Mutating a minibinder against a Microbulbifer cysteine methyltransferase

A proline in a surface loop offers a nonpolar ring amid the many arginines of this site on the target, a cysteine methyltransferase from Microbulbifer, or possibly one domain of it. All structures and binding outcomes here come from computation, not experiment.

Target sequence: MLTAICQVLARIPVGHVITYGDLAAMAGYPRAARRAGQALRQLPADTTLPWHRVINAQGRISVPEPAAGRQRERLEQEGVIAIGGRIDLARFRWQP

Starting binder: SEEEEAARNIAELRRLLAEVERVLRNPRASDAEMEAVMDEAADFLQGYDVEDDDDDELPEEERRLARRLHRVVSRLYRVLLRRRRRRRR

The two are predicted to dock like this:
């Protein structure tokens, strides 16, 4: 699972996001959004893989503050904007 | 099995809840200790949508524990912010 997850992560372009369900499905594990998100914990702390580009199906960051703020800041630096805490998936969702 | 995975996740959520609550109730907890437990909990909460909008079939107890952990971490963060404000004049 982790290898396939990393292959998908590496493909997410700057300025785009996917959901945990997208990540799981693209990695070959449909209906495994929770497991895909938890696999991200196995990434090294200094990884360059763009795990910050993965959000929940409602367009929200799934973790509490202060981690949520750090993730939002990285997304804002890439031009991905949240309004009222929600990222517009119609605008920002990567659909390869 | 998915049942075994859910049981492991529930046990870990309970452990994390206890740890965050212990730190929350300890007036002598350092900022670093508070930050460490919040970061560990946040890492585990990745992919948990407490509103459960994906097709992922999340067991109800697991969802309840994840939601509670999210709330307790948020509370601990507010405590940390209050302590930092008092230390900065």
């Amino acid at each position: 699972m982790l290898t396939a997850i990393c292959q998908v992560l590496a493909r997410i372009p700057v300025g785009h996001v996917i959901t945990y369900g997208d990540l799981a499905a693209m990695a070959g594990y449909p209906r495994a959004a929770r497991r895909a998100g938890q696999a991200l914990r196995q990434l090294p702390a200094d990884t360059t893989l763009p795990w910050h580009r993965v959000i929940n199906a409602q367009g929200r960051i799934s973790v509490p503050e202060p981690a949520a703020g750090r993730q939002r800041e990285r997304l804002e630096q890439e031009g991905v904007i949240a309004i009222g805490g929600r990222i517009d998936l119609a605008r920002f969702r990567w659909q390869p | 099995s998915e049942e075994e995975e859910a049981a492991r996740n529930i046990a870990e959520l309970r452990r994390l809840l206890a740890e965050v609550e212990r730190v929350l109730r300890n007036p002598r907890a350092s900022d670093a200790e508070m930050e460490a437990v919040m970061d560990e909990a946040a890492d585990f909460l990745q992919g948990y949508d407490v509103e459960d909008d994906d097709d992922d079939e999340l067991p109800e107890e697991e969802r309840r524990l994840a939601r509670r952990l999210h709330r307790v971490v948020s509370r601990l963060y507010r405590v940390l912010l209050r302590r930092r404000r008092r230390r900065r004049r």

That proline is target P64, and binder L45, H70 and V73 lie against it. Binder E5, D39 and E62 form salt bridges with target R35, R70 and R34, respectively. Each variant is made from and compared with the template, the best design so far, initially this one. Mutations always refer to the binder.

Q46E+E51D+S74T gives a large predicted loss. Binder Q46, in the loop after helix 2, rests on target L40, where a charge may be costly to desolvate. The variant has no reliable placement, however, so its contacts cannot confirm this.

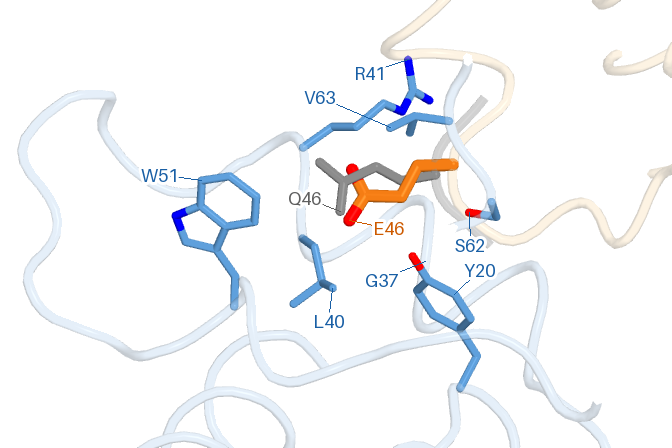
Q46E, with the old side chain gray, the new one orange, and target residues including Y20, L40 and R41 blue. Dashes in these pictures mark polar contacts in a single prediction; the text counts only contacts that most of the models share.

With A42M+F44L+Q46R+D49N, predicted affinity decreases sharply. Binder F44, Q46 and D49 originally meet target R41, L40 and N56, and no clear binding mode replaces that arrangement. Adding an arginine while removing an acid plausibly suits this basic surface poorly.

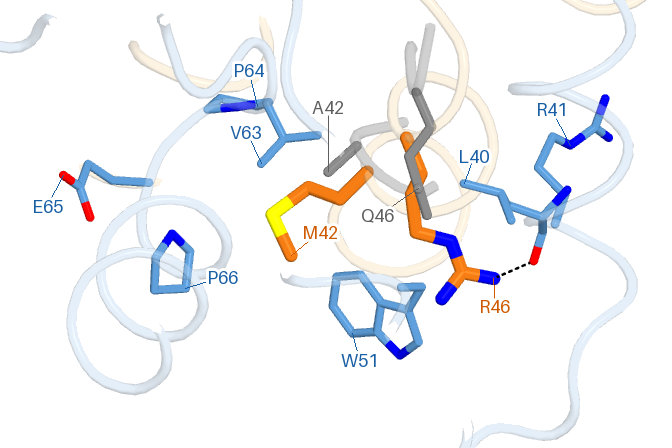
Q46R and A42M with target L40, R41, V63 and P64.

L45H+Y48F+D53N is far less likely to bind, by the model, and its position is uncertain. Histidine puts a polar ring where leucine covered target P64, while phenylalanine lacks the hydroxyl of Y48, which hydrogen-bonded to target Q38. Either could matter.

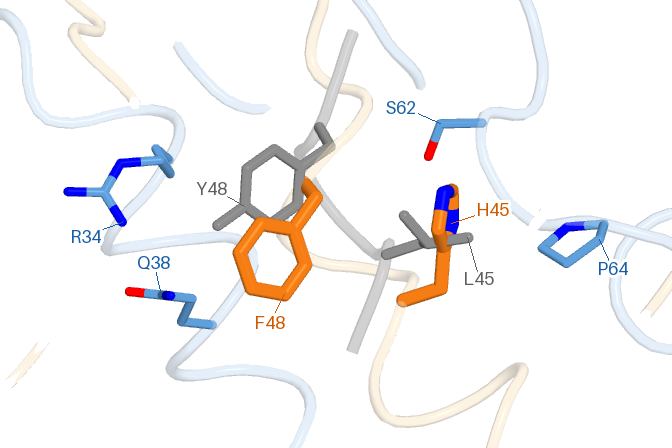
L45H and Y48F with target R34, Q38 and P64.

E5L+A42D+F44L+D53S is predicted to impair binding severely, leaving no convincing complex. Leucine cannot keep the salt bridge from helix 1 to target R35, and A42D brings a charge to the edge of nonpolar target V63 and P64.

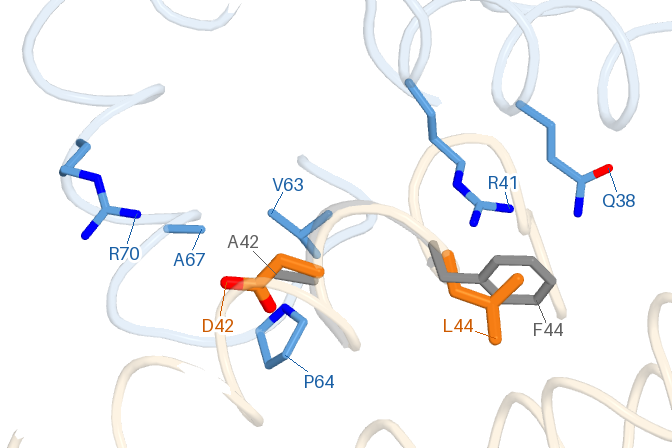
A42D and F44L with target R41, V63 and P64.

D53Q+L58R+V73I+Y77V brings a large predicted loss. Binder L58 lies along target R34, which might repel an arginine, and valine has much less reach than Y77 toward target E65 and P66. The new contacts cannot be assigned.

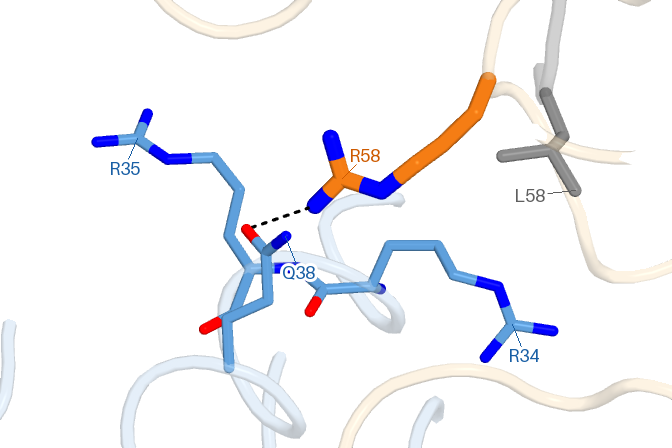
L58R with target R34, R35 and Q38.

Predicted affinity decreases steeply for Q46L+D49E+D54S+E62K, which finds no settled position. E62K reverses the charge that paired with target R34, while the loop mutations alter residues touching target L40 and N56.

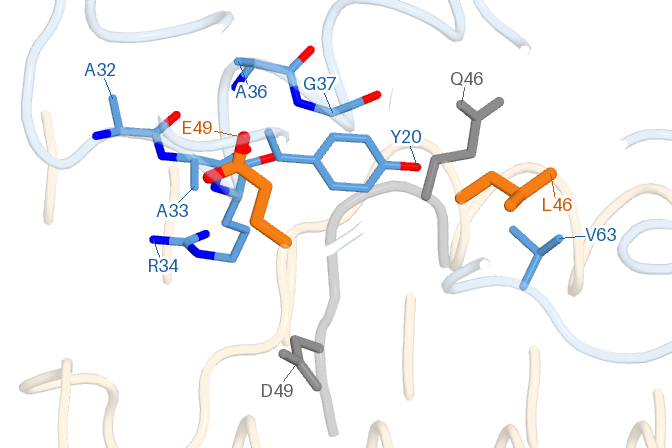
Q46L and D49E overlaid on the template's pose, with target Y20, R34 and G37.

D43E+L45F+L58F+E62K is predicted to impair binding. F45, ending helix 2, lies against target V63 and P64, and its backbone hydrogen-bonds to target S62. But F58 and K62 both let go of target R34, and binder Y48 loses its bond to target Q38. These losses may outweigh the added packing.

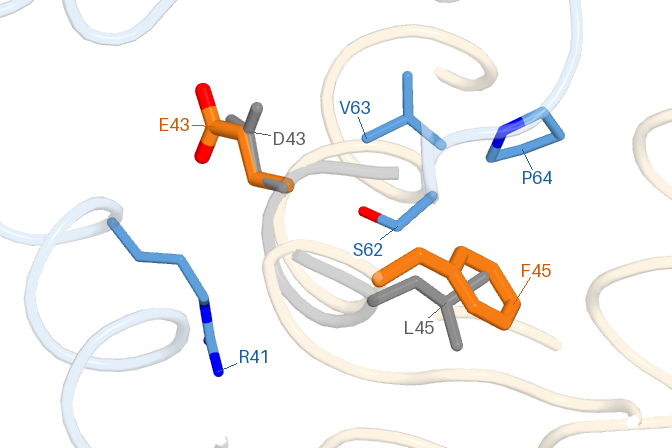
L45F and D43E with target R41, S62, V63 and P64.

By the model, N9R+A42P+D53G+H70N is much less likely to bind. R9 puts a positive charge near target R34, and N70 only grazes target P64, although P42 now sits against it. The binder shifts and loses its salt bridge to target R35. Proline may also strain helix 2.

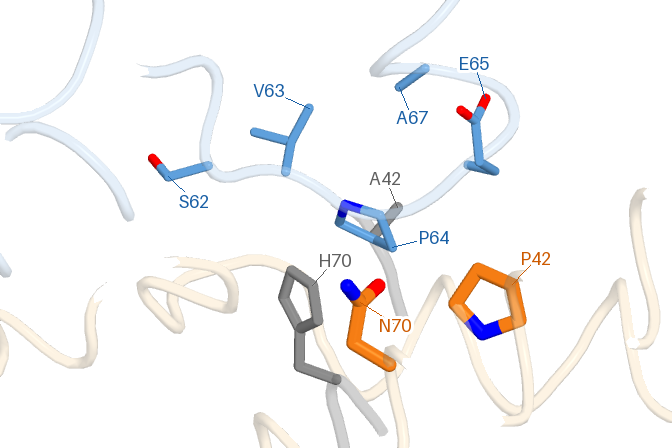
H70N and A42P with target V63, P64 and E65.

A large predicted loss follows D39Y+E51D+D53Q, with no dependable docking. Of the replaced residues, only D39 has a steady partner, target R70, so losing that salt bridge is the simplest explanation.

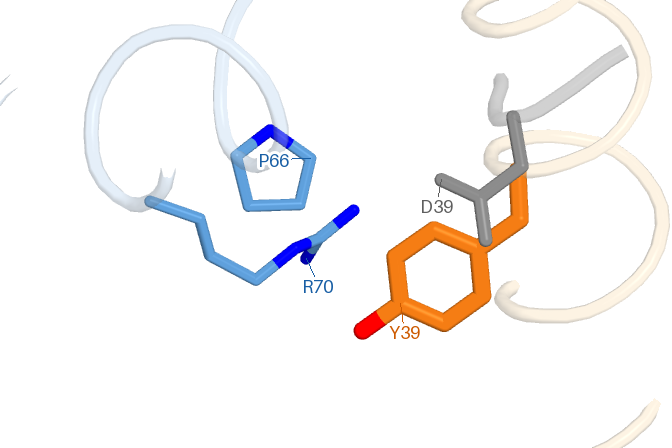
D39Y with target P66 and R70.

For E5A+F44M+V73I+Y77I, predicted affinity decreases greatly. The acid facing target R35 goes, as do the aromatic rings against target R41 and P66. The resulting geometry is unclear, but several parts of the interface may weaken together.

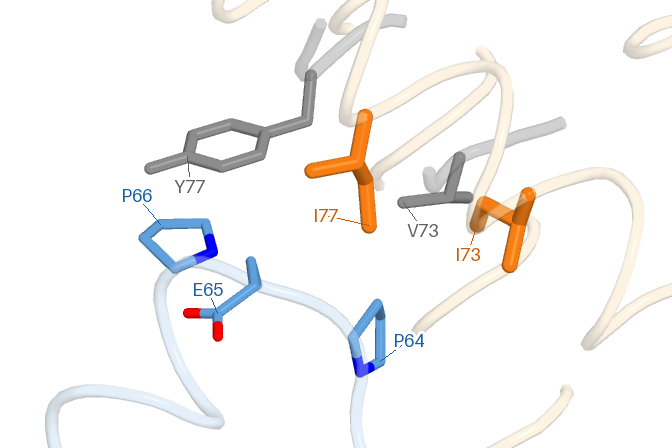
Y77I and V73I with target P64, E65 and P66.

A42F+E51W+D53Q is predicted to impair binding heavily. Binder A42 brushes target V63, P64 and A67, where a phenyl ring may not fit, and the loop also sheds negative charge. Without a trustworthy complex, both explanations stay tentative.

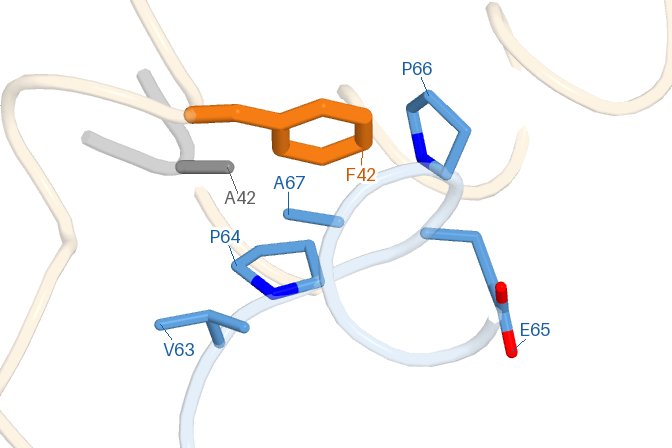
A42F with target V63, P64 and A67.

L45I+Q46S+E51D+H70W produces a large predicted loss and an ill-defined interface. A beta-branched isoleucine and a bulky tryptophan could distort the fit around target P64, while serine may be too short to reach target L40.

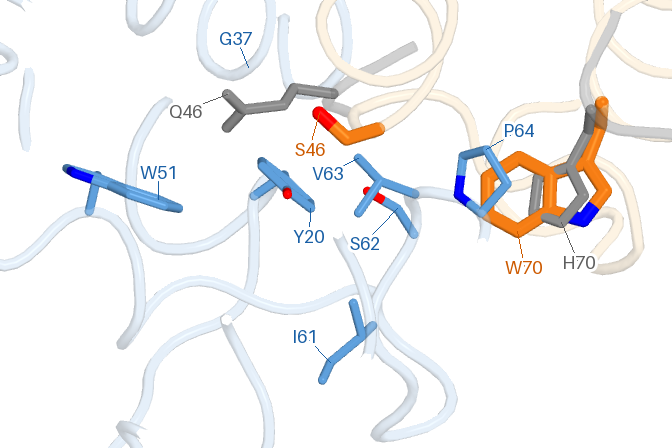
Q46S and H70W overlaid on the template's pose, with target Y20, V63 and P64.

The model makes E5D+G47W+V73K far less likely to bind and cannot place it securely. The backbone of binder G47 hydrogen-bonds to target S62, a close approach that tryptophan could obstruct. V73K also puts a charge into the packing against target P64.

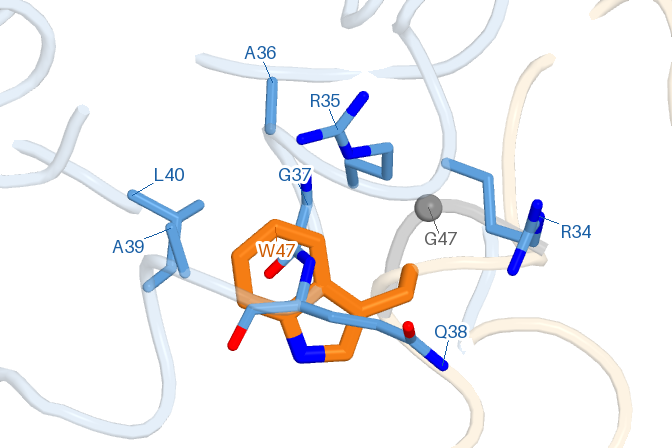
G47W overlaid on the template's pose, with target R34, G37, Q38 and L40.

With N9T+G47Y+Y77L, predicted affinity decreases sharply. Again an aromatic residue replaces the loop glycine and the placement becomes doubtful, suggesting little room there. Removing the Y77 ring from target E65 and P66 may contribute too.

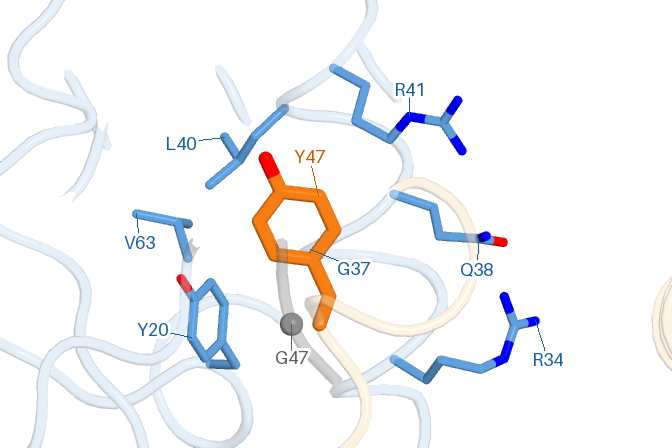
G47Y with target Y20, G37, Q38 and R41.

L58N+H70Y+R86A is predicted to improve binding. In the loop, N58 hydrogen-bonds to target R34, where leucine offered only packing; an amide oxygen is a natural acceptor for arginine. On helix 3, Y70 covers target V63 as well as P64, extending the nonpolar contact histidine made. Binder E57 gains a hydrogen bond to the backbone of target A33, though binder G47 loses its bond to target S62. Position 86 has no steady contact before or after, so the other mutations are the likelier contributors. This variant becomes the template.

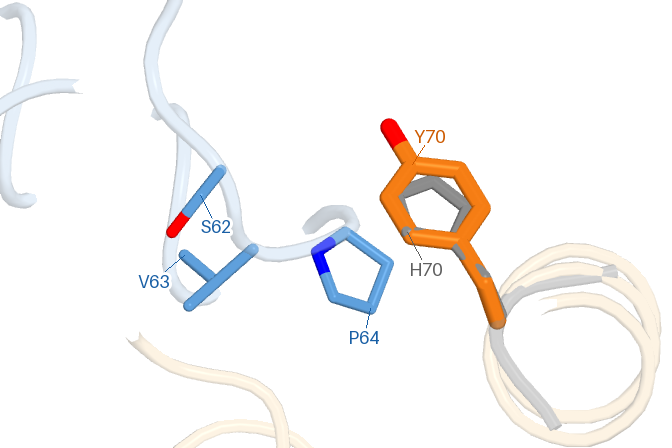
H70Y with target S62, V63 and P64.

A6T+E35I+D43H+S74T yields a predicted gain. Where D43 on helix 2 only skimmed target R41, histidine lies against it and hydrogen-bonds to the backbone of target R41 and L43. Fit may count for more here than opposite charge. On helix 1, T6 makes a hydrogen bond to target R34 that alanine did not, and binder N9 gains one to target Q38. I35 has no steady partner, and T74 stays at the fringe of target P64. No mutation is tested alone, and all four pass into the new template.

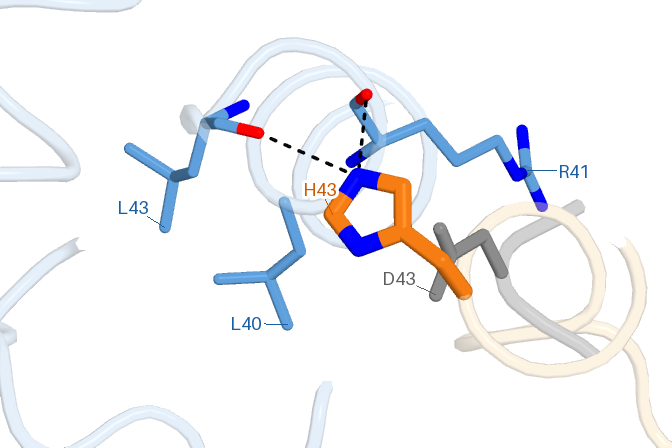
D43H with target L40, R41 and L43.

Predicted affinity decreases with H43I+D49E+E57D. Isoleucine still touches target R41, but its side chain cannot hydrogen-bond as histidine did. Binder E57 lay against target A32 and A33 and bonded to the backbone of target A33 and R34; the shorter aspartate has only a bond from its own backbone to R34. Both changes suggest that reaching the target's backbone matters.

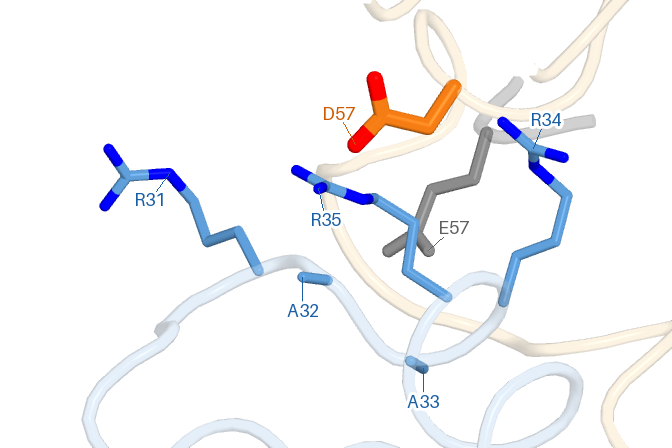
E57D with target A32, A33 and R34.

E57K+E62I+Y77V is much less likely to bind, by the model, and no credible arrangement emerges. The acids at 57 and 62 both engaged target R34, which lysine would probably repel instead. Valine also removes the ring against target E65 and P66.

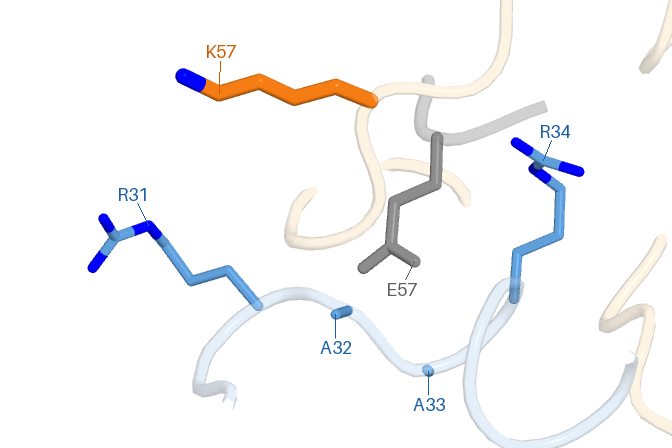
E57K with target A32, A33 and R34.

M38S+T74L+Y77M results in a large predicted loss. L74 now sits against target P64, but S38 scarcely reaches target P66, which methionine covered, and M77 keeps P66 while losing target E65. Extra contact on one proline apparently cannot repay thinner packing around the other.

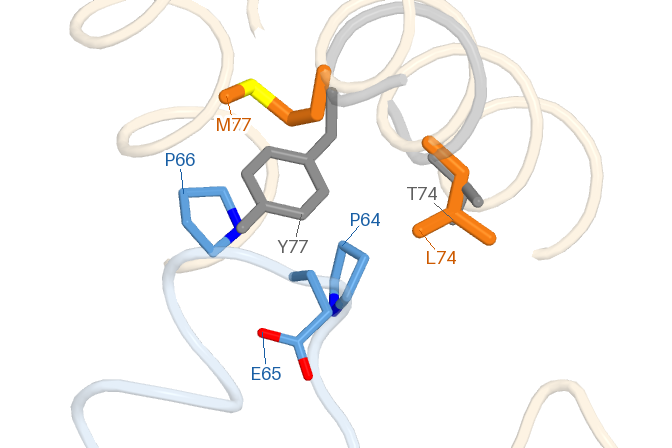
Y77M and T74L with target P64, E65 and P66.

The best design is therefore the template carrying A6T+E35I+D43H+L58N+H70Y+S74T+R86A. It is far more likely to bind than the start, by the model, and its interface is predicted with confidence.

Final binder: SEEEETARNIAELRRLLAEVERVLRNPRASDAEMIAVMDEAAHFLQGYDVEDDDDDENPEEERRLARRLYRVVTRLYRVLLRRRRARRR

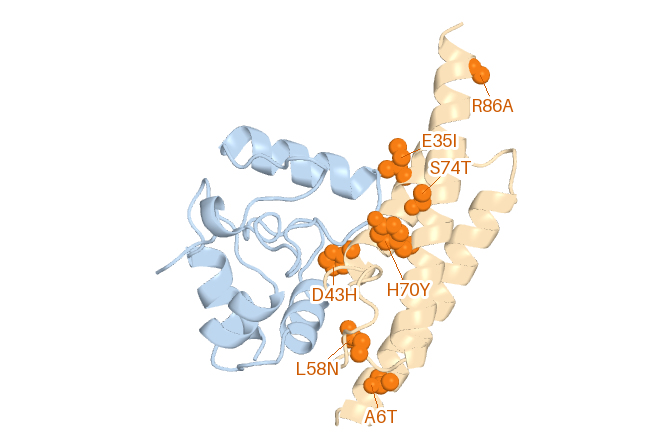
The final complex, with the target pale blue, the binder pale orange and the mutated side chains as orange spheres.

The predictions favor a binder that covers the target's V63 to P66 stretch with nonpolar and aromatic side chains: binder M38, a small A42, L45, Y70, V73 and Y77. Around target R34 they favor acids and hydrogen-bonding groups, namely binder T6, N58, E62 and a glutamate at 57 long enough to reach the target's backbone. Binder D39 supplies the acid for target R70, while binder H43 and F44 lay rings against target R41, the histidine also bonding to the target's backbone.

The changes to avoid appear to be positive charge near the target's arginines, bulk at binder G47, and smaller side chains around target P66. Binder Q46 also seems best kept, since every variant replacing it has a large predicted loss. Because the mutations always come in groups, each of these preferences remains an inference.